# Mutating a nanobody against an ArsR family regulator

A glutamine on one of the target's helices met both CDR1 and CDR3 of the starting nanobody. Its amide can donate and accept hydrogen bonds, while its carbon stem offers a surface for packing. The target was an ArsR family transcriptional regulator from Halodesulfovibrio, possibly a single domain of it.

Target sequence: MTTHKLPLKMSIAQIFTDQAPRTKHHVFVELKSSYGTEKQFTRDTIENHLMSLKAVGILKAEEARLTARNELVQAYVITSFGLSKLASKLN

Starting nanobody: DVQLQASGGGSVQAGGSLRLSCVASQNLSPKTVWGWYRQVPGSQRERVALIVVGYTNYAGSVEGRFTISRDNAKNSIYLQMNNLKPEDSAVYYCRAQYGIAYWGQGTQVTVSS

Backbone model:
Amino acid sequence: MTTHKLPLKMSIAQIFTDQAPRTKHHVFVELKSSYGTEKQFTRDTIENHLMSLKAVGILKAEEARLTARNELVQAYVITSFGLSKLASKLN
Amino acid sequence: DVQLQASGGGSVQAGGSLRLSCVASQNLSPKTVWGWYRQVPGSQRERVALIVVGYTNYAGSVEGRFTISRDNAKNSIYLQMNNLKPEDSAVYYCRAQYGIAYWGQGTQVTVSS
Repeated sequence: MTTHKLPLKMSIAQIFTDQAPRTKHHVFVELKSSYGTEKQFTRDTIENHLMSLKAVGILKAEEARLTARNELVQAYVITSFGLSKLASKLN
Repeated sequence: DVQLQASGGGSVQAGGSLRLSCVASQNLSPKTVWGWYRQVPGSQRERVALIVVGYTNYAGSVEGRFTISRDNAKNSIYLQMNNLKPEDSAVYYCRAQYGIAYWGQGTQVTVSS
């Protein structure tokens, strides 16, 4: 009744408010319980949102990381601008 | 369902101090964005302060006098209010946002000249 989940993009952004760096795979795992049955919930869609958040300056790129399968994946972290913007929007 | 309980309001003379507390009924994520708001009858609620990990922000009218803080172990935030002025008199509310927004009941602060 009073429970509305955030749009996926906003939920992705809020993951980064602890200022820890994360890849699309970390985001997928963290949000799966809340969004896992939704059609849009894919690693590709998540990465598109991460790139969009980077493009507007909410996130910045961090050092790319190798997975256990030798996949090179981009890590992201929230910027000072992103923290202030997102915190104000969420609260 | 999460409930927030604000407390610590009261009456104080100008120049005095008060400390407000807001406790959540269950553990909230460290990614939660918390805020303190205040409202005078007939006016809109005004955000006074907000806090999330490593970041705080204040309304210009209270900067330097008020300090928001968070204690994750106690599921609580605080507002230390120093050098209080009559203009600070209001009902103060806490708010927490992680996926869903929760509001506390207000606590009255009254500052007399």

Numbering is sequential along each chain, without an antibody scheme, which makes that glutamine Q14. CDR3 also reached the target's N-terminal loop, while CDR2 and the framework lay against its C-terminal end. All mutations were in the nanobody, each made on the running best. Every structure and binding change here came from a prediction model's assessment of the interface, and none was measured.

## Design 1: G99V and I100L

With G99V and I100L in CDR3, the nanobody was predicted to bind more tightly. G99 had only grazed the target, whereas valine packed against target K5 and Y35 and formed a backbone-to-backbone hydrogen bond with L6. Position 100 shifted from target T3 to K5. Valine favors an extended backbone and may have steadied this pairing, though neither mutation was tested alone. This became the running best.

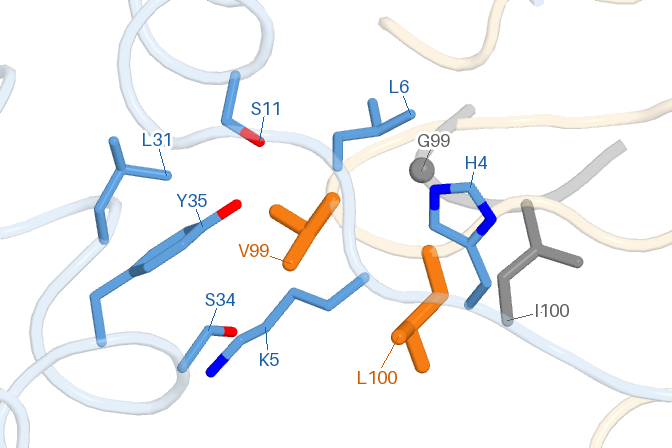
G99V and I100L near target K5, L6 and Y35, with old side chains gray, new ones orange and target residues blue. These views use one predicted model apiece and draw its polar contacts as dashes; a bond that most other predictions lack is treated as absent in the text.

## Design 2: V52L and A101S

V52L in CDR2 and A101S in CDR3 left predicted affinity about the same. Leucine lay against target T17 as valine had, and serine kept the backbone hydrogen bond to target H4, which needs no particular side chain. Nanobody Q97 lost its hydrogen bond and packing with target Q14 at no evident net cost. The running best stood.

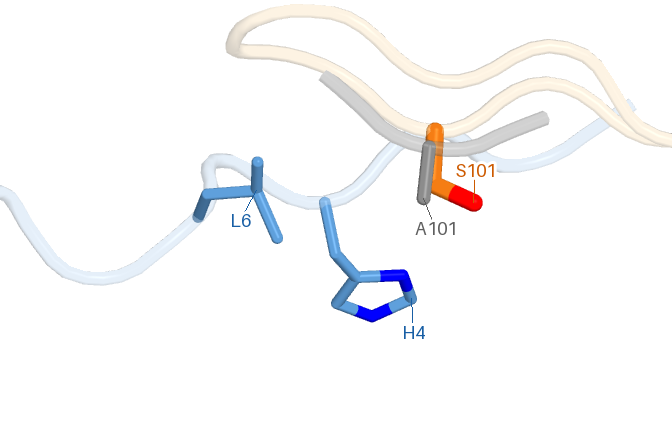
A101S beside target H4 and L6.

## Design 3: K31F

K31F in CDR1 made binding far less likely, by the model. Lysine had packed on target I15 and formed a salt bridge with E30, while sitting near the like charge of R22. The variant could not be placed reliably, so its contacts offered no explanation. Design 1 remained the running best.

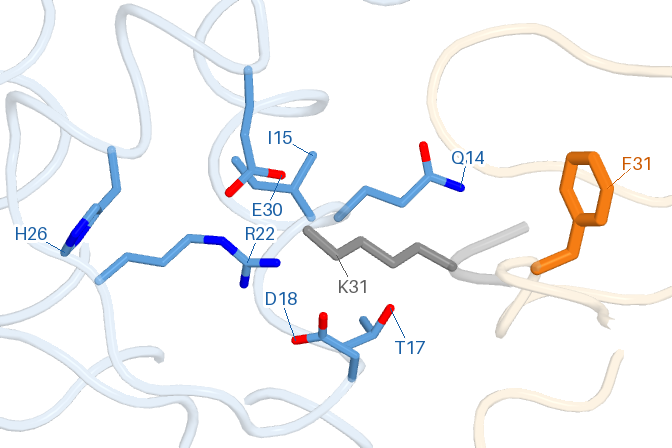
K31F among target I15, R22 and E30.

## Design 4: V99I and A101V

Predicted affinity hardly moved with V99I and A101V. Isoleucine kept valine's contacts and also reached target L31 and S34, while V101 added packing on target H4 and L6. Touching more of the target brought no clear benefit, and neither mutation was kept.

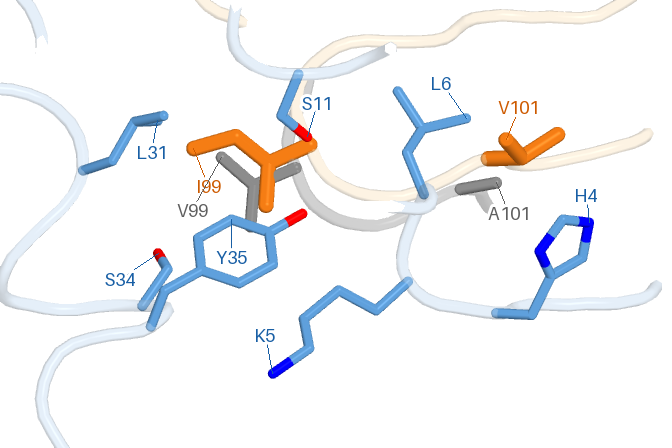
V99I and A101V near target H4, L6, L31 and Y35.

## Design 5: V33T and L50F

The pair V33T and L50F was predicted to bind about as tightly as the running best. In CDR1, position 33 traded packing on target L90 for a hydrogen bond to Q14. In CDR2, position 50 moved from target A87 to S84, and framework R47 lost its bond to the A87 backbone. Gains and losses may have cancelled, and the pair was set aside.

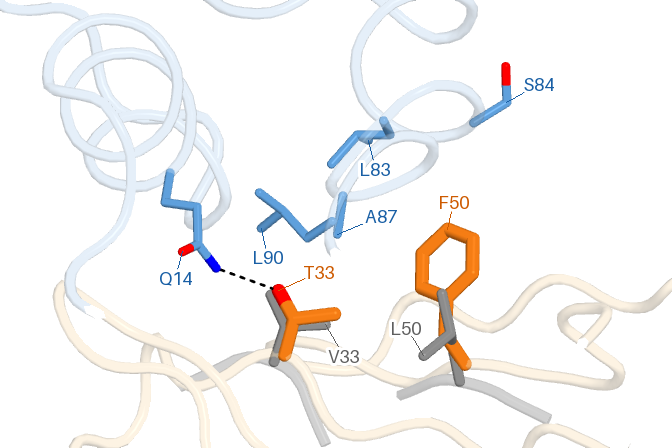
V33T and L50F with target Q14, S84, A87 and L90.

## Design 6: Y98R

Y98R, in CDR3, was predicted to bind far more weakly and was discarded. Tyrosine had packed on target Q14 and I15 and hydrogen-bonded to E30. Arginine might seem a natural partner for that glutamate, but the model found no dependable pose. A flexible, charged chain probably could not replace a flat ring carrying a hydroxyl.

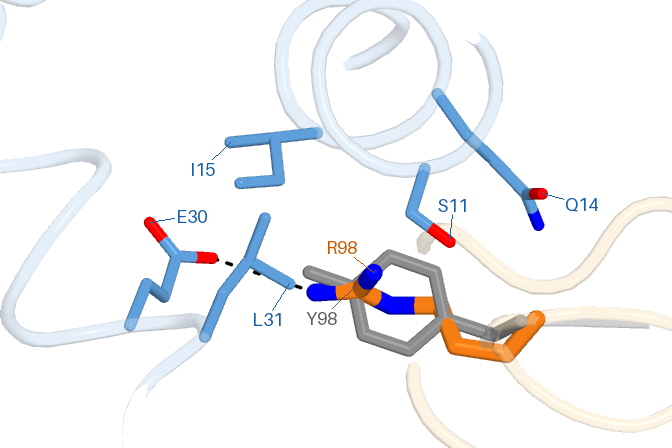
Y98R near target Q14, I15 and E30.

## Design 7: V99I

On its own, V99I made no real difference to predicted affinity. Isoleucine held the backbone bond to target L6 and the packing on Y35, exchanging K5 for L31. Both valine and isoleucine branch at the beta carbon, which may explain their equivalence. Valine stayed.

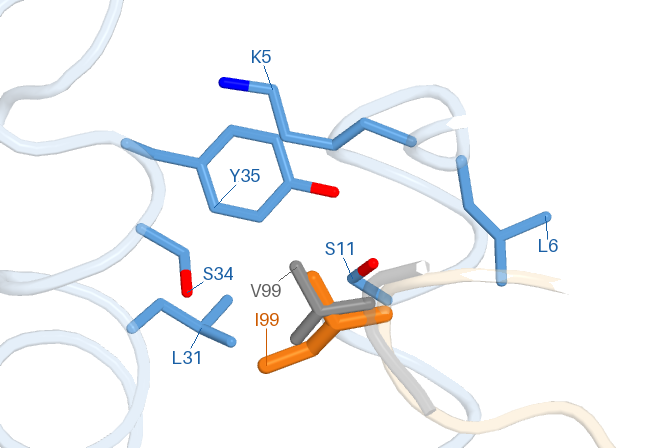
V99I among target K5, L6, L31 and Y35.

## Design 8: V52N

Predicted affinity fell with V52N. Asparagine still packed against target T17, as valine had, and added a hydrogen bond to it. An amide must shed water to enter an interface, and the new bond perhaps failed to repay that cost. Design 1 was still the running best.

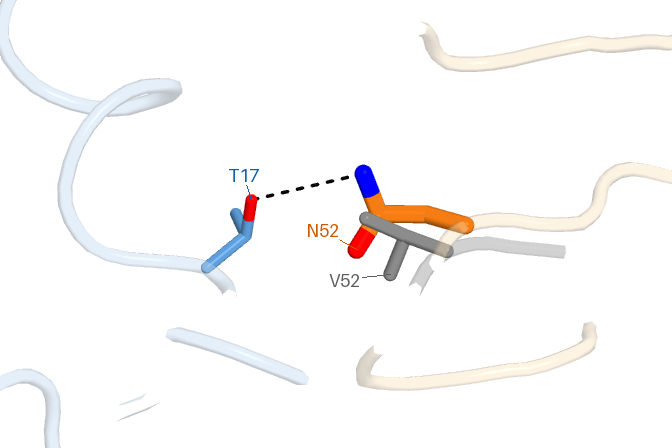
V52N beside target T17.

## Design 9: R95K and Y98D

Together, R95K and Y98D in CDR3 left the nanobody much less likely to bind, by the model. R95 had rested on target N91, and Y98 had engaged Q14, I15 and E30. No trustworthy pose emerged. Aspartate would remove the ring and bring negative charge near E30, a plausible cause, although R95K may have contributed. Both were dropped.

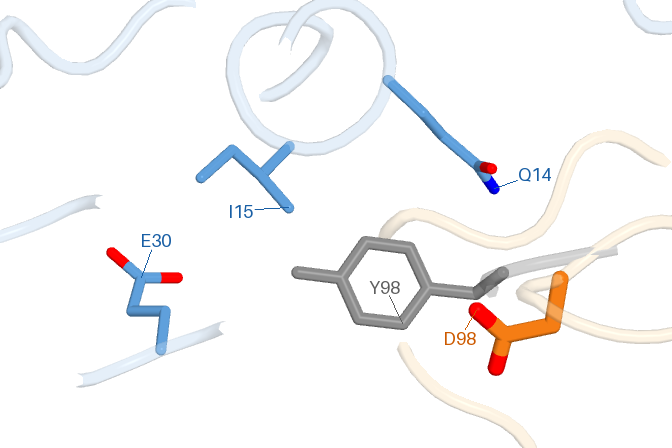
Y98D near target Q14, I15 and E30.

## Design 10: V52L and L100R

Predicted affinity rose with V52L and L100R. Position 52 still lay on target T17. Arginine kept leucine's packing on target K5 and added a hydrogen bond to the T3 backbone, a good use of a long chain with a polar tip. Nanobody V99 also reached target S34, while A101 lost its bond to H4. V52L had appeared in a neutral pair earlier, which hinted at arginine's role without isolating it. This became the running best.

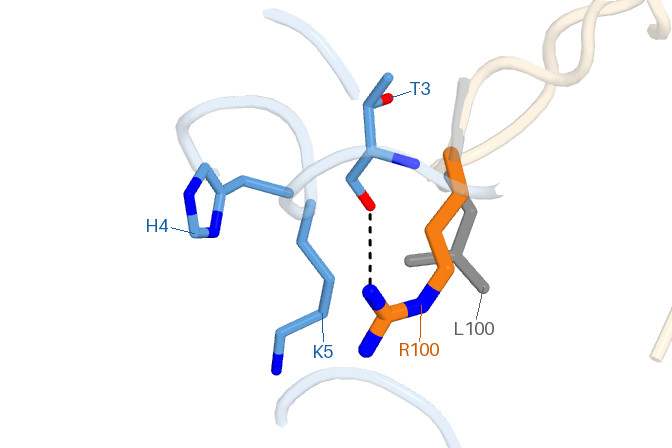
L100R alongside target T3, H4 and K5.

## Design 11: V99L and R100I

The V99L and R100I variant was predicted to bind more weakly. L99 kept the backbone bond to target L6 but left K5, S34 and Y35 for S11 and L31. I100 merely packed on target T3, giving up arginine's hydrogen bond and its contact with K5. Either loss could have mattered, and design 10 stayed in place.

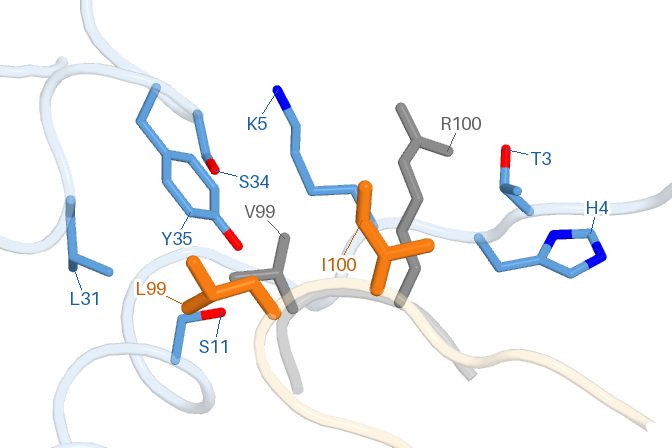
V99L and R100I near target T3, K5, L31 and Y35.

## Design 12: G35N and Y55W

G35N in CDR1 and Y55W in CDR2 lowered predicted affinity. Glycine had made no lasting contact, and asparagine only brushed target L90. Tryptophan added target L83 to tyrosine's packing on S84 and A87. These contacts did not explain the decline, and neither mutation was carried forward.

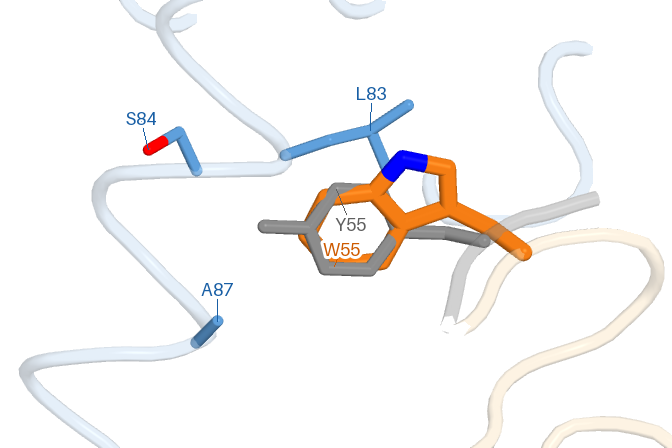
Y55W against target L83, S84 and A87.

## Design 13: K31F

Made this time on design 10, K31F was predicted to bind more tightly. The salt bridge to target E30 disappeared, but so did the like-charge encounter with R22. The ring packed on target Q14, I15, R22 and E30, suggesting that the carbon stems of polar residues can cradle an aromatic group.

The same mutation had fared very badly in design 3, which lacked V52L and L100R. The contacts did not explain the reversal, which may reflect the background or uncertainty in the model. Design 13 became the running best.

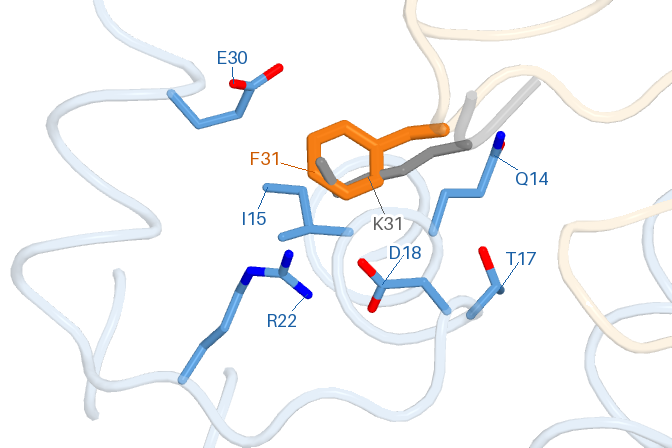
K31F among target Q14, I15, R22 and E30.

## Design 14: V33T and A101S

By the model, V33T with A101S was more likely to bind. Valine had packed on target Q14 and L90. Threonine, similar in shape but bearing a hydroxyl, kept L90 and hydrogen-bonded to Q14, although nanobody F31 and Q97 each lost a bond to that glutamine. Position 101 went from grazing target T3 to no persistent contact. Threonine's dual character was a plausible but unisolated cause. Both mutations entered the running best.

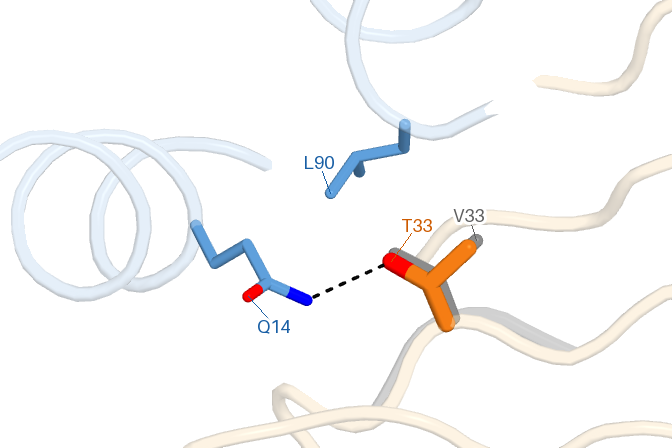
V33T with target Q14 and L90.

## Design 15: L50Q and R100T

Predicted affinity dropped sharply with L50Q and R100T. L50 had covered target A87, and R100 had packed on T3 and K5 while bonding to the T3 backbone. The model could not settle on a pose. Glutamine may suit an alanine surface poorly, and threonine lacks arginine's reach, but their effects could not be separated. Design 14 remained the running best.

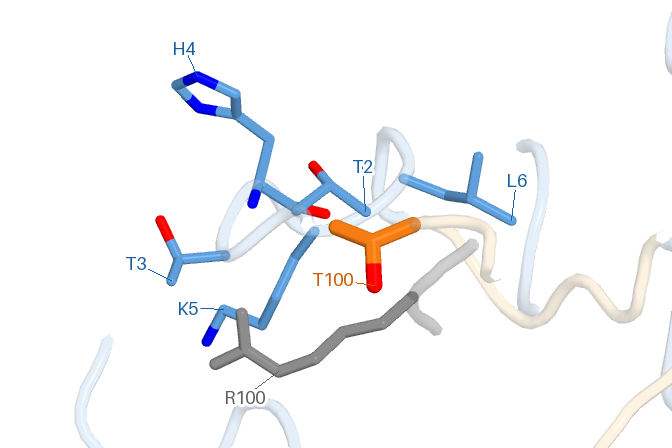
R100T laid onto the earlier design's pose, near target T3, H4 and K5.

## Design 16: L50D and V99F

L50D with V99F was predicted to bind much more weakly, and no reliable complex was obtained. Aspartate would put a charge where leucine had met target A87. Phenylalanine might crowd the space valine had filled beside target K5, S34 and Y35. Either could have been responsible, and both were discarded.

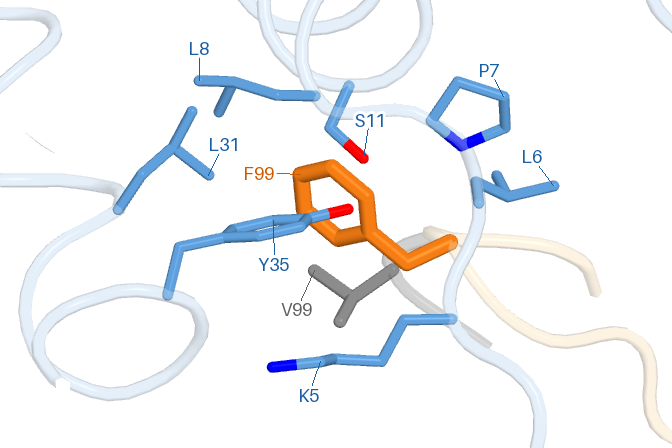
V99F laid onto the earlier design's pose, near target K5, L6, L31 and Y35.

## Design 17: F31G and V99G

After F31G and V99G, binding was far less likely, by the model. The pair removed the ring lying on target I15, R22 and E30 and the valine lying on K5, S34 and Y35. The resulting pose was too uncertain to interpret, but lost packing and floppier loops were reasonable suspects. The running best was unchanged.

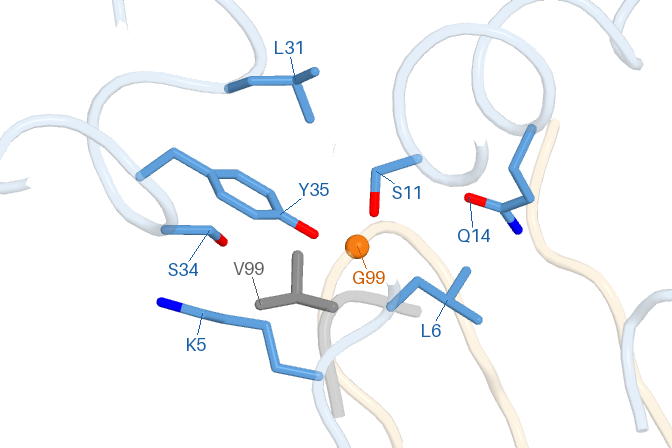
V99G near target K5, L6, S34 and Y35.

## Design 18: G54S

G54S in CDR2 raised predicted affinity. Glycine had skimmed target T17 and Q19, and serine only skimmed Q19, so direct contact did not explain the gain. Nearby, nanobody L52 gained packing on target L83. Serine may have helped indirectly by restricting the loop's shape. This became the running best.

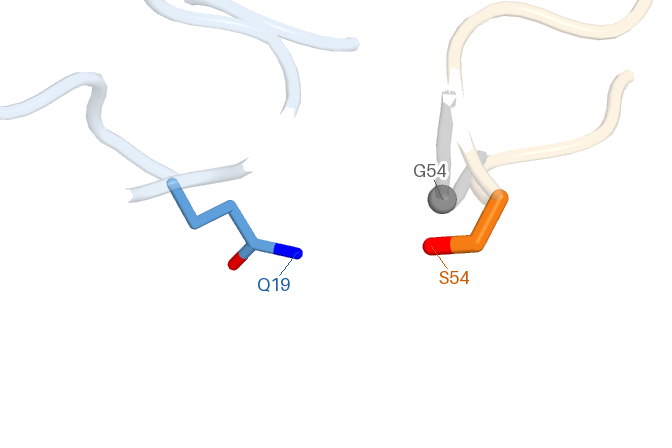
G54S near target Q19.

## Design 19: F31Y and V99L

F31Y and V99L gave a far lower predicted affinity. Tyrosine kept phenylalanine's packing, added target Q14, and hydrogen-bonded to R22 and H26. L99 retained target L6, S34 and Y35 but lost K5, and nanobody Y98 lost target I15. Leucine at 99 had now appeared in both this decline and that of design 11, though never alone, and the contacts did not account for so large a fall. Neither mutation was kept.

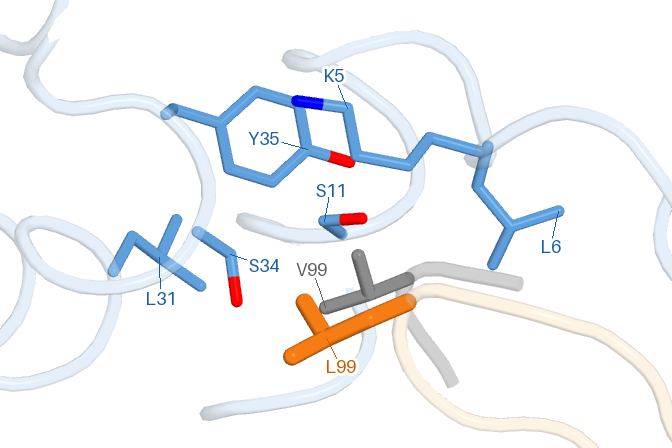
V99L among target K5, L6, S34 and Y35.

## The overall best

Design 18 was the overall best, with a confidently modelled interface and far higher predicted affinity than the start. It carried K31F, V33T, V52L, G54S, G99V, I100R and A101S.

Final nanobody: DVQLQASGGGSVQAGGSLRLSCVASQNLSPFTTWGWYRQVPGSQRERVALILVSYTNYAGSVEGRFTISRDNAKNSIYLQMNNLKPEDSAVYYCRAQYVRSYWGQGTQVTVSS

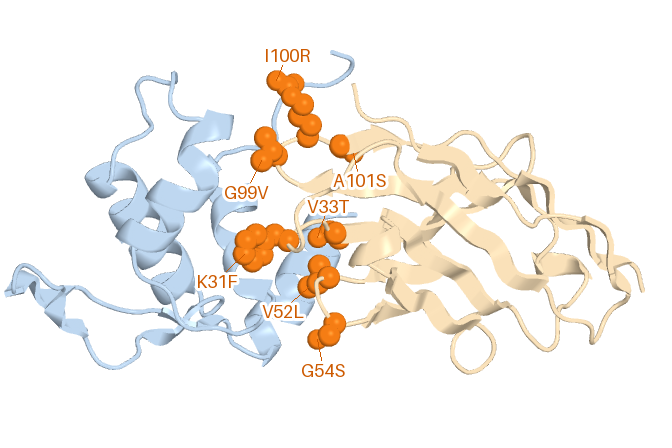
The whole final complex, with the target pale blue, the nanobody pale orange and side chains that differ from the start as orange spheres.

## What the target wants from a binder

The predictions favored aromatic rings over the target's Q14, I15, R22 and E30 patch: tyrosine at nanobody position 98 and, depending on background, phenylalanine at 31. Along the target's N-terminal loop, they favored valine or isoleucine at 99, pairing with the L6 backbone and packing on Y35, and arginine at 100, reaching the T3 backbone.

Between target Q14 and L90, the favored design placed a small hydroxyl-bearing threonine at 33 and retained Q97. Across target T17, L83, S84 and A87, it used hydrophobic residues at 50, 52 and 53 and tyrosine at 55, with framework R47 bonding to the A87 backbone. Serine was preferred to glycine at 54.

The predictions argued against arginine at 98 and asparagine at 52. Less firmly, since these came in pairs, they disfavored aspartate at 98, polar or charged residues at 50, glycine or tyrosine at 31, glycine, leucine or phenylalanine at 99, and shortening R100. An extra hydrogen bond or a larger contact patch did not reliably raise predicted affinity.